Client: What surface of the target, the YciL protein from Parvibaculaceae, does this minibinder cover?

Consultant: One face of a helix, the strand beside it and a nearby loop. The structures and outcomes are all computed, so each verdict comes from a model rather than an assay.

Client: Here is the target: MTQTNRLWIVLGTDYPDNLEKRMAARAAHFAYWESQKDADGKAIMQMGGPVTDEAGERMIGSMFLLRLPTLAQAQALLAEDPYVTQGVFETYEIRPWKWLVGTPETI

And the starting binder: NNPSKNFKVPKYSTKKEKEELIEVLAKLYEAAKEKVIKTGDPEALEKMIRRAAHLEVAYKDYLKSQ

Predicted structure:
Amino acid sequence: MTQTNRLWIVLGTDYPDNLEKRMAARAAHFAYWESQKDADGKAIMQMGGPVTDEAGERMIGSMFLLRLPTLAQAQALLAEDPYVTQGVFETYEIRPWKWLVGTPETI
Amino acid sequence: NNPSKNFKVPKYSTKKEKEELIEVLAKLYEAAKEKVIKTGDPEALEKMIRRAAHLEVAYKDYLKSQ
Repeated sequence: MTQTNRLWIVLGTDYPDNLEKRMAARAAHFAYWESQKDADGKAIMQMGGPVTDEAGERMIGSMFLLRLPTLAQAQALLAEDPYVTQGVFETYEIRPWKWLVGTPETI
Repeated sequence: NNPSKNFKVPKYSTKKEKEELIEVLAKLYEAAKEKVIKTGDPEALEKMIRRAAHLEVAYKDYLKSQ
């Protein structure tokens, strides 16, 4: 039975002073999510980017959006993210989310 | 090298969601195990070990919540 896709917002928080580890894992992180497609070949990752400090100068985490039917699937896929397996994120949270306003118009 | 170090079951998980996580992880574990048996791929072995550790965490969390 095919389940209806939902959206799951992910908020990952890096270990302190973790930029070198984050940059070392970044290419694998992008490749991992690019390879994650649903049964129709559509991307699971919908949007994402680094969370910064107040000044906008240091990357201290990530926020991104996954399109999947269940929390269990979101958790299982996130657990294999290089940012998790290589210890970039110290903690992360997954929440169901609804996209009510706006999509990015430009790069 | 703790394969379950950052793996956590979401705090707001219902009993059904915890059961679903165990089911999903079990399928991922079996898929990695099958690939190890067929190919001996070291990367598949690493995934198998990690997924087994995640499954143990998820199962213990489920039992604790009963």

Each mutant is compared with the parent, the best binder so far. Is it bad news to put isoleucine in place of Lys5, asparagine in place of both Lys8 and Arg51, and valine in place of Leu21?

Consultant: Yes, predicted binding suffers, and no reliable pose emerges. In the parent, Lys5 grazes the target's Tyr15, Lys8's backbone hydrogen-bonds to Gln75, Leu21 rests on Ala72 and Gln75, and Arg51 forms a salt bridge with Glu80. No single edit can be blamed.

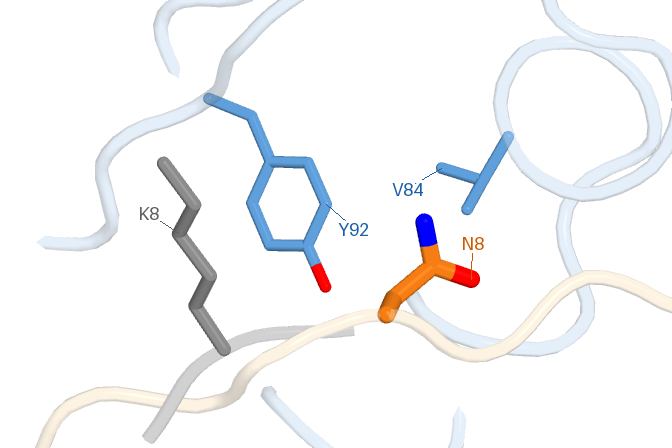
Asparagine in place of Lys8, overlaid on the parent's pose near target Val84 and Tyr92, with the old side chain gray, the new orange and target residues blue. Here and below, any dashes link polar atoms that lie close in one sampled model; only those that persist from model to model count as bonds in the text.

Client: Would valine in place of Pro10 help or hurt?

Consultant: It is predicted to help. Valine keeps proline's contacts with the target's Leu71 and Gln75, reaches Ile94, and adds a backbone hydrogen bond to Gln75, plausibly through the amide hydrogen that proline lacks. Binder Lys8 and Phe7 let go of Gln75, while Leu25 settles on target Ala76. This becomes the parent.

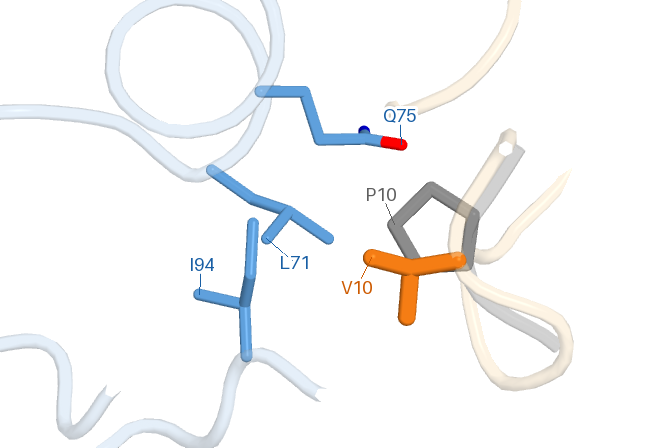
Valine in place of Pro10, with target Leu71, Gln75 and Ile94.

Client: How would the binder fare with leucine in place of Lys8, aspartate in place of Glu20 and glutamate in place of Arg50?

Consultant: Likely worse than the parent, with no dependable pose. Lys8 now lies against the target's Tyr92, Glu20 only brushes Thr70 and Ala72, and Arg50 touches Thr85 and pairs with Glu80. Reversing that charge could cause repulsion, though the edits aren't separated.

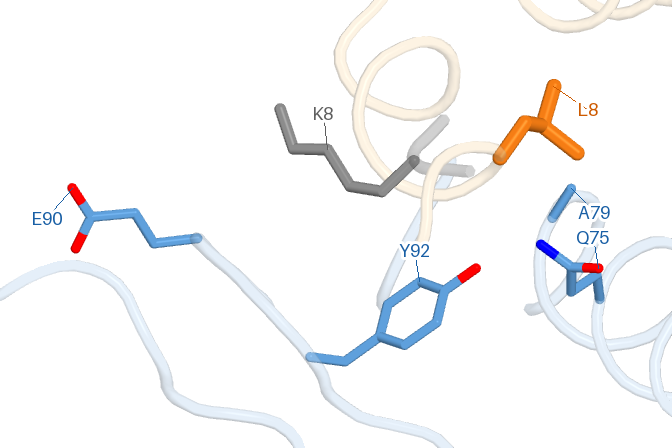
Leucine in place of Lys8, with target Gln75, Ala79, Glu90 and Tyr92.

Client: Would leucine in place of Lys8 and threonine in place of Leu21 disrupt binding?

Consultant: Yes, severely, in the prediction, and the pose is uncertain. Branched leucine may fit the target's Tyr92 less well than slender lysine, and small, polar threonine may cover Ala72 and Gln75 poorly.

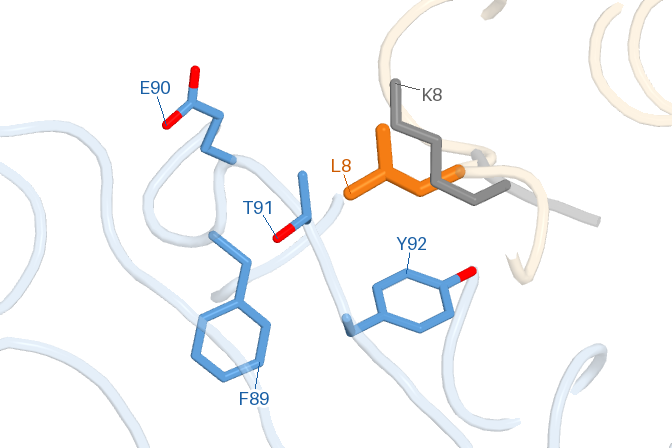
Leucine in place of Lys8, with target Phe89, Glu90, Thr91 and Tyr92.

Client: Might the mutant with just alanine in place of Leu21 bind more poorly?

Consultant: Yes, far poorer binding is expected, without a trustworthy pose. Leucine's reach to the target's Ala72 and Gln75 seems important: alanine is too short to match it, as valine and threonine probably are.

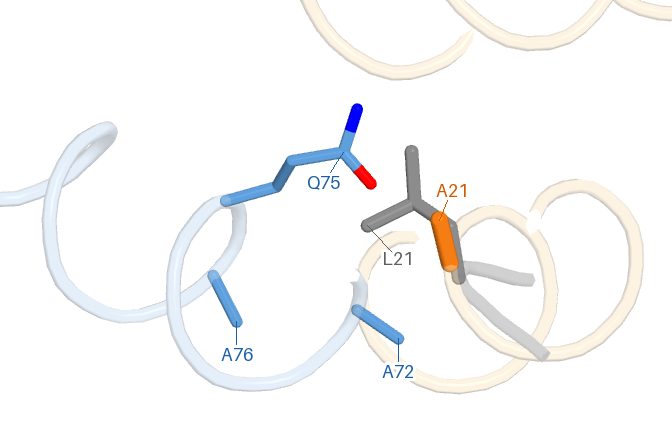
Alanine in place of Leu21, with target Ala72, Gln75 and Ala76.

Client: Is it bad news to have leucine in place of Lys8, arginine in place of Glu17, histidine in place of Glu20 and phenylalanine in place of Leu25?

Consultant: Yes, predicted binding suffers greatly, and the model cannot place the binder confidently. The two glutamates only skim the target, so the likelier suspects are the edits at Lys8, on target Tyr92, and Leu25, where a ring may crowd target Ala76.

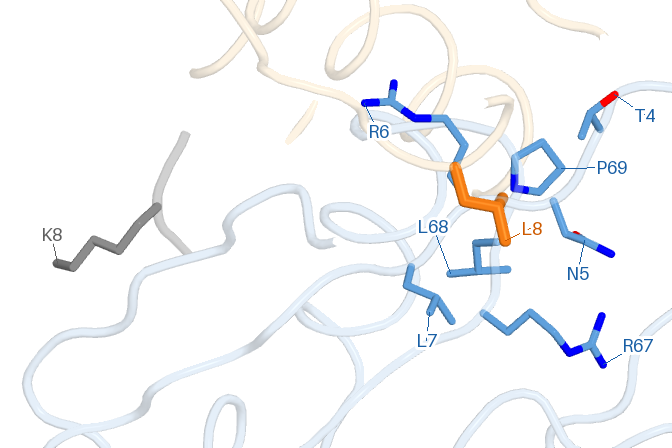
Leucine in place of Lys8, overlaid on the parent's pose, with target residues including Arg6, Leu7 and Arg67.

Client: Would arginine in place of Lys8 and tryptophan in place of Tyr12 help or hurt?

Consultant: They should help. Arginine keeps lysine's packing and backbone hydrogen bond with the target's Tyr92. The parent's tyrosine leans only on target Arg95, whereas tryptophan also covers Leu71 and Pro96 and hydrogen-bonds to Ile94's backbone, although binder Val10 slips off Leu71. The broader ring is a plausible explanation, but the edits come together. Both carry forward.

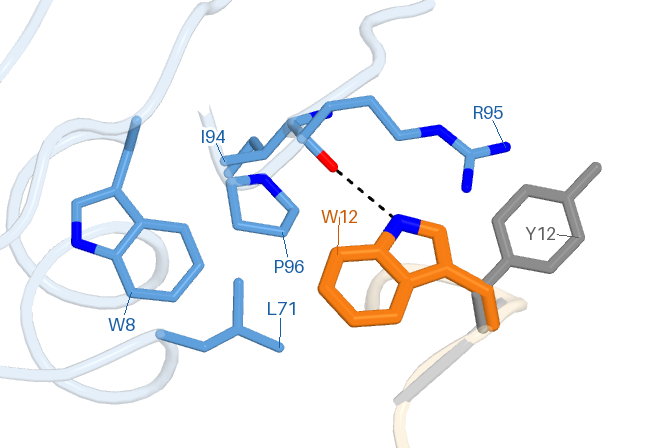
Tryptophan in place of Tyr12, with target Trp8, Leu71, Ile94, Arg95 and Pro96.

Client: Were the binder to carry glutamine in place of Lys5, threonine in place of Glu20 and tyrosine in place of His54, how would it fare?

Consultant: Likely on par with the parent, which stays. Glutamine still just grazes the target's Tyr15, threonine sits closer against Ala72, and tyrosine keeps histidine's contact with Ala79 while hydrogen-bonding to its backbone. Extra contacts need not improve a prediction.

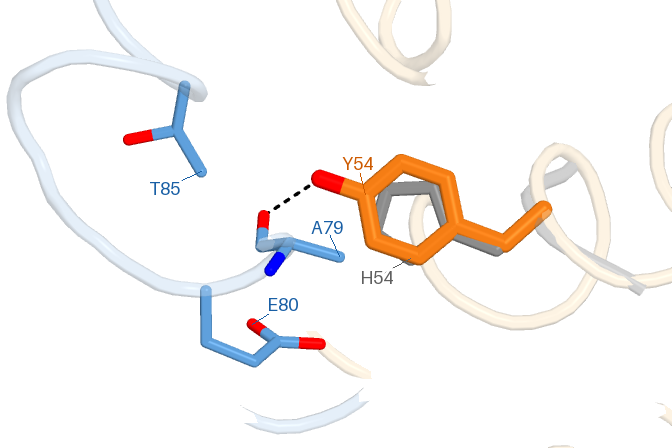
Tyrosine in place of His54, with target Ala79, Glu80 and Thr85.

Client: Would lysine in place of Arg8, alanine in place of Ser13 and glutamate in place of Arg51 disrupt binding?

Consultant: No, predicted binding looks undisturbed, and the parent stands. Lysine holds the target's Tyr92 and adds Thr91, alanine brushes Leu71 as serine does, and binder Val10 trades Ile94 for Leu71. Glu51 turns a salt bridge into like charges at target Glu80, so that bridge appears dispensable in this combination.

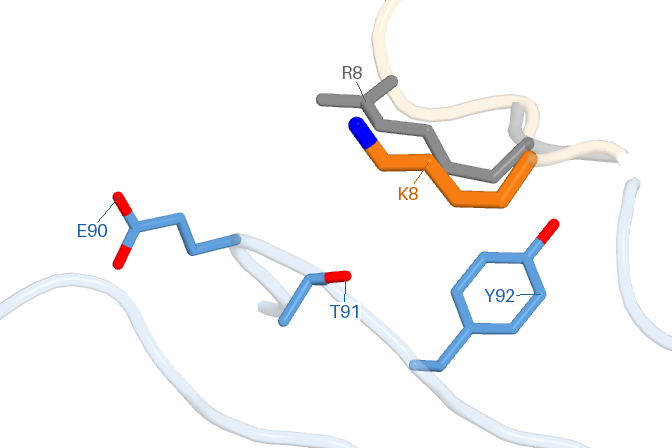
Lysine in place of Arg8, with target Glu90, Thr91 and Tyr92.

Client: Might binding be poorer with serine in place of Asn6, lysine in place of Phe7, glutamine in place of Leu25 and methionine in place of Arg50?

Consultant: Yes, it is expected to be much poorer, with no credible pose. The edits put Asn6's hydrogen bond to target Tyr15 at risk, bring polar groups to the target's Ala79 and Ala76, and remove the charge that Arg50 offers Glu80. Any of these could contribute.

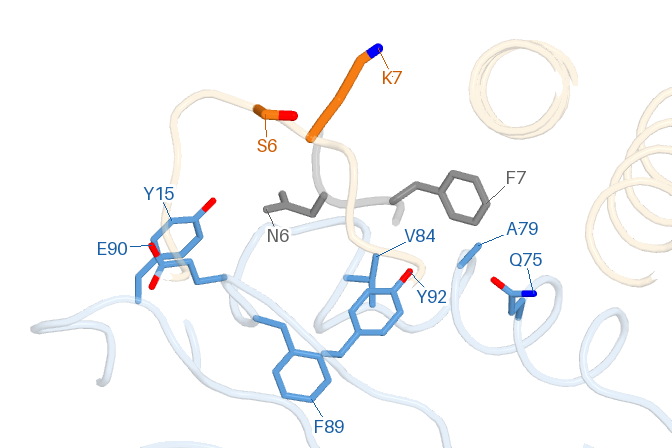
Serine in place of Asn6 and lysine in place of Phe7, overlaid on the parent's pose near target Tyr15, Ala79 and Val84.

Client: Are methionine in place of Glu17, tryptophan in place of Leu25 and phenylalanine in place of Arg51 bad news?

Consultant: Yes, predicted binding falls steeply, leaving the pose in doubt. In the parent, these positions meet the target's Leu71, Ala76 and Glu80, respectively. Tryptophan may be too bulky against Ala76, though Leu25 is never changed alone.

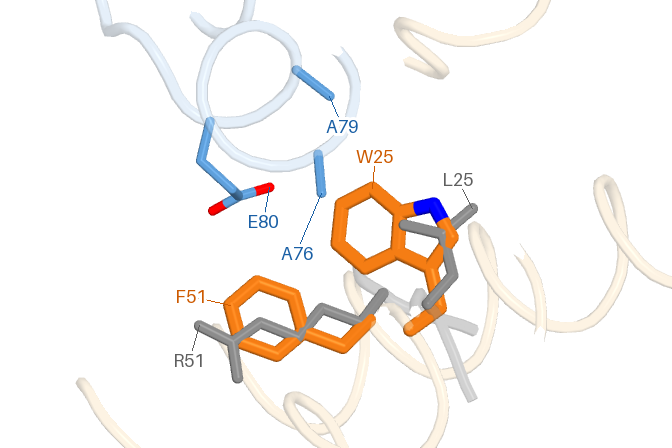
Tryptophan in place of Leu25 and phenylalanine in place of Arg51, with target Ala76, Ala79 and Glu80.

Client: Would proline in place of Val9, alanine in place of Ser13 and lysine in place of Arg51 help or hurt?

Consultant: The model says they help, making this the parent. Lysine keeps the salt bridge to the target's Glu80 and also packs against it. Positions 9 and 13 still only skim target Gln75 and Leu71. Proline may stiffen the binder's loop, but the credit can't be divided.

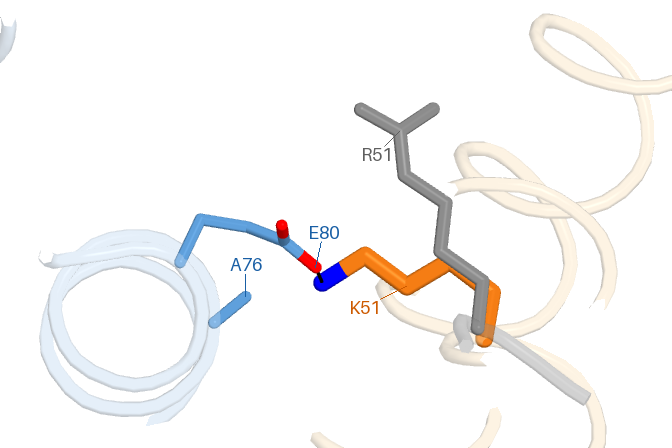
Lysine in place of Arg51, with target Ala76 and Glu80.

Client: How would it fare with alanine in place of Lys5, glycine in place of Asn6, serine in place of Asp41 and isoleucine in place of His54?

Consultant: Likely better, so all carry forward. Glycine gives up hydrogen bonds to the target's Tyr15 and Val84, isoleucine loosens the contact with Ala79, alanine merely brushes Val84 and Thr85, and position 41 stays clear. Binder Arg50 gains a hydrogen bond to target Ala79's backbone, while Lys51 packs less on Glu80. These contacts don't readily explain the gain.

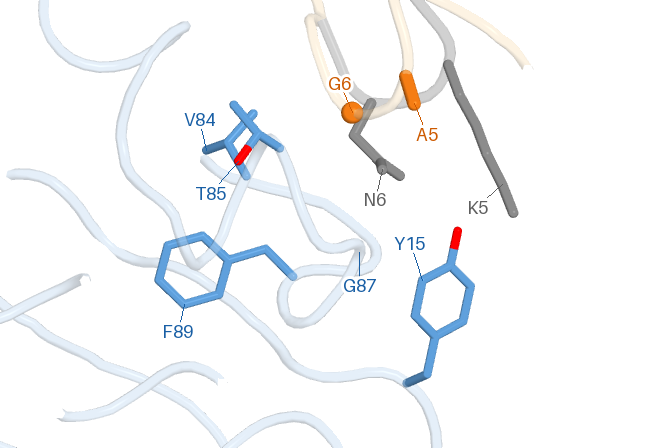
Glycine in place of Asn6 and alanine in place of Lys5, with target Tyr15, Val84 and Thr85.

Client: Would lysine in place of Glu19 disrupt binding?

Consultant: No, it looks neutral in the prediction, and the parent remains. Neither residue steadily touches the target, which probably explains why the charge reversal is tolerated, even though binder Val10 loses target Leu71.

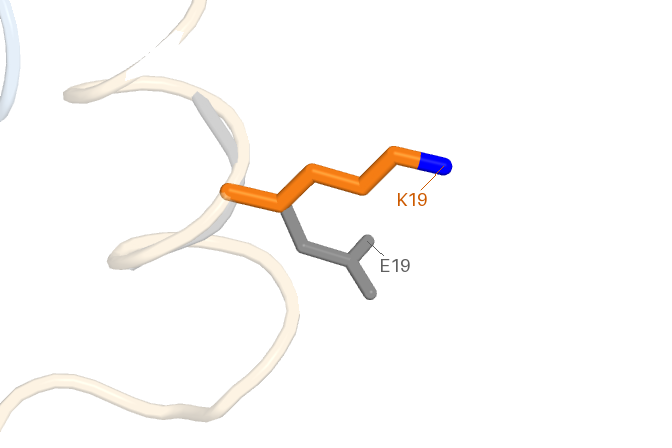
Lysine in place of Glu19, with no target residue close enough to draw.

Client: Might lysine in place of Arg8 and proline in place of Val10 weaken binding?

Consultant: Yes, far weaker binding is expected. Arginine's hydrogen bonds to the target's Glu90 and Tyr92 give way to glancing contacts. Proline still touches target Gln75 but loses the hydrogen bond there, along with Leu71 and Ile94. Since lysine is tolerated earlier and valine alone outdoes proline, I suspect position 10.

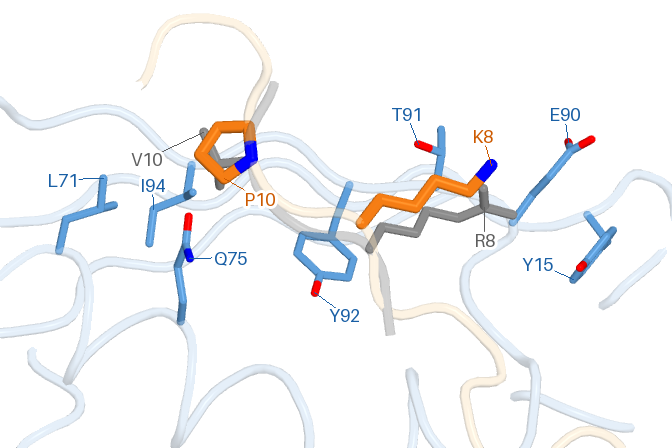
Lysine in place of Arg8 and proline in place of Val10, with target Leu71, Gln75, Tyr92 and Ile94.

Client: Is it bad news to put proline in place of Lys27 and glutamate in place of Leu63?

Consultant: Yes, predicted binding suffers badly. Neither position holds the target, yet the pose shifts: binder Arg8 loses its hydrogen bonds to target Glu90 and Tyr92, Gly6 takes them up, and Phe7 moves from Ala79 to Gln75. Proline may distort the binder's first helix, or glutamate may unsettle its second.

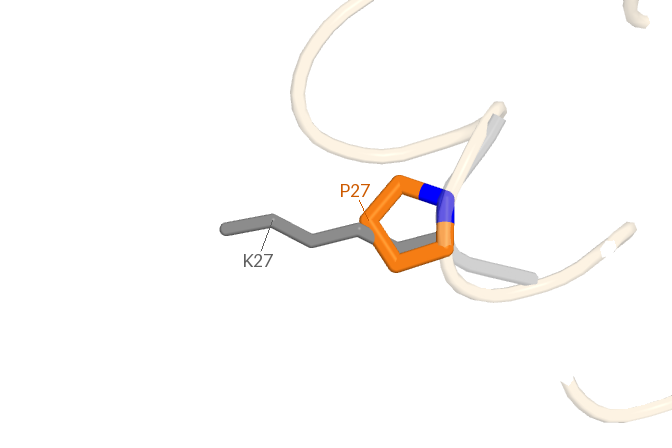
Proline in place of Lys27, with the parent overlaid on the new pose and no target residue close enough to draw.

Client: Would asparagine in place of Lys51 help or hurt?

Consultant: It is predicted to hurt. The short, neutral side chain scarcely reaches the target's Glu80, so the salt bridge goes, and binder Leu25 comes off target Ala76. Given the earlier tolerance of glutamate here, length or context may matter as well as charge.

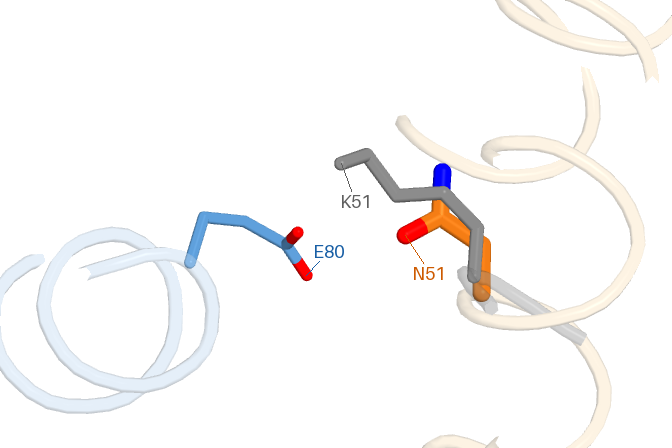
Asparagine in place of Lys51, with target Glu80.

Client: Were the binder to carry proline in place of both Lys15 and Lys27, how would it fare?

Consultant: Likely far worse, with no reliable pose. Neither lysine steadily contacts the target, but both belong to the helix carrying Leu21 and Leu25. Proline interrupts helical hydrogen bonding, so the harm is probably structural.

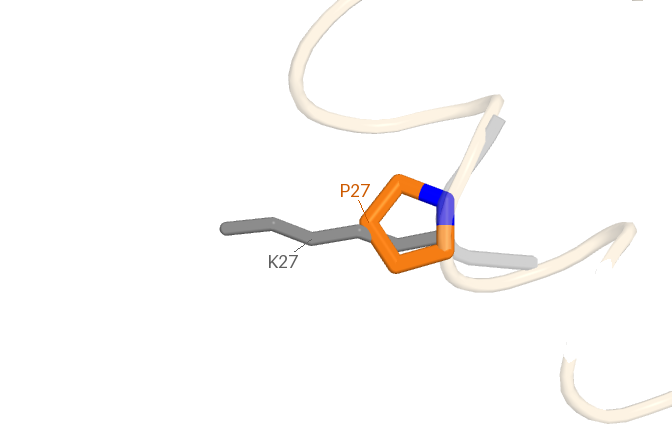
Proline in place of Lys27, overlaid on the parent's pose, with no target residue close enough to draw.

Client: Which design is best overall?

Consultant: The current parent, predicted to bind far better than the start, with a confident interface: NNPSAGFRPVKWATKKEKEELIEVLAKLYEAAKEKVIKTGSPEALEKMIRKAAILEVAYKDYLKSQ

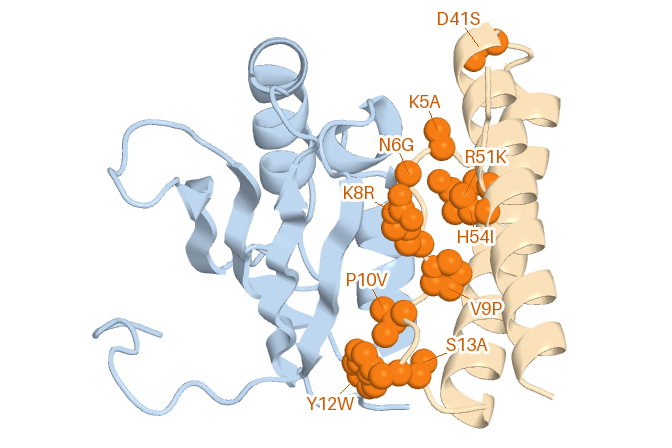
The final complex, with the target pale blue, the binder pale orange and side chains that differ from the start as orange spheres.

Client: What does this target want from a binder?

Consultant: The predictions favor a loop that follows the target's strand, with arginine or lysine at binder position 8 against Tyr92, valine at 10 bonding through its backbone to Gln75, and a broad aromatic at 12 over Leu71, Arg95 and Pro96. Along the target's helix, they favor nonpolar cover from binder Phe7, Leu21, Val24 and Leu25, with Arg50 and Lys51 facing Glu80.

The firmest support is for Val10, Leu21 and Lys51, each tested by a lone edit. The predictions argue against shortening 21, asparagine at 51 and proline at 10 and, on combined edits only, against leucine at 8, bulky or polar residues at 25, losing Arg50 and proline in the first helix.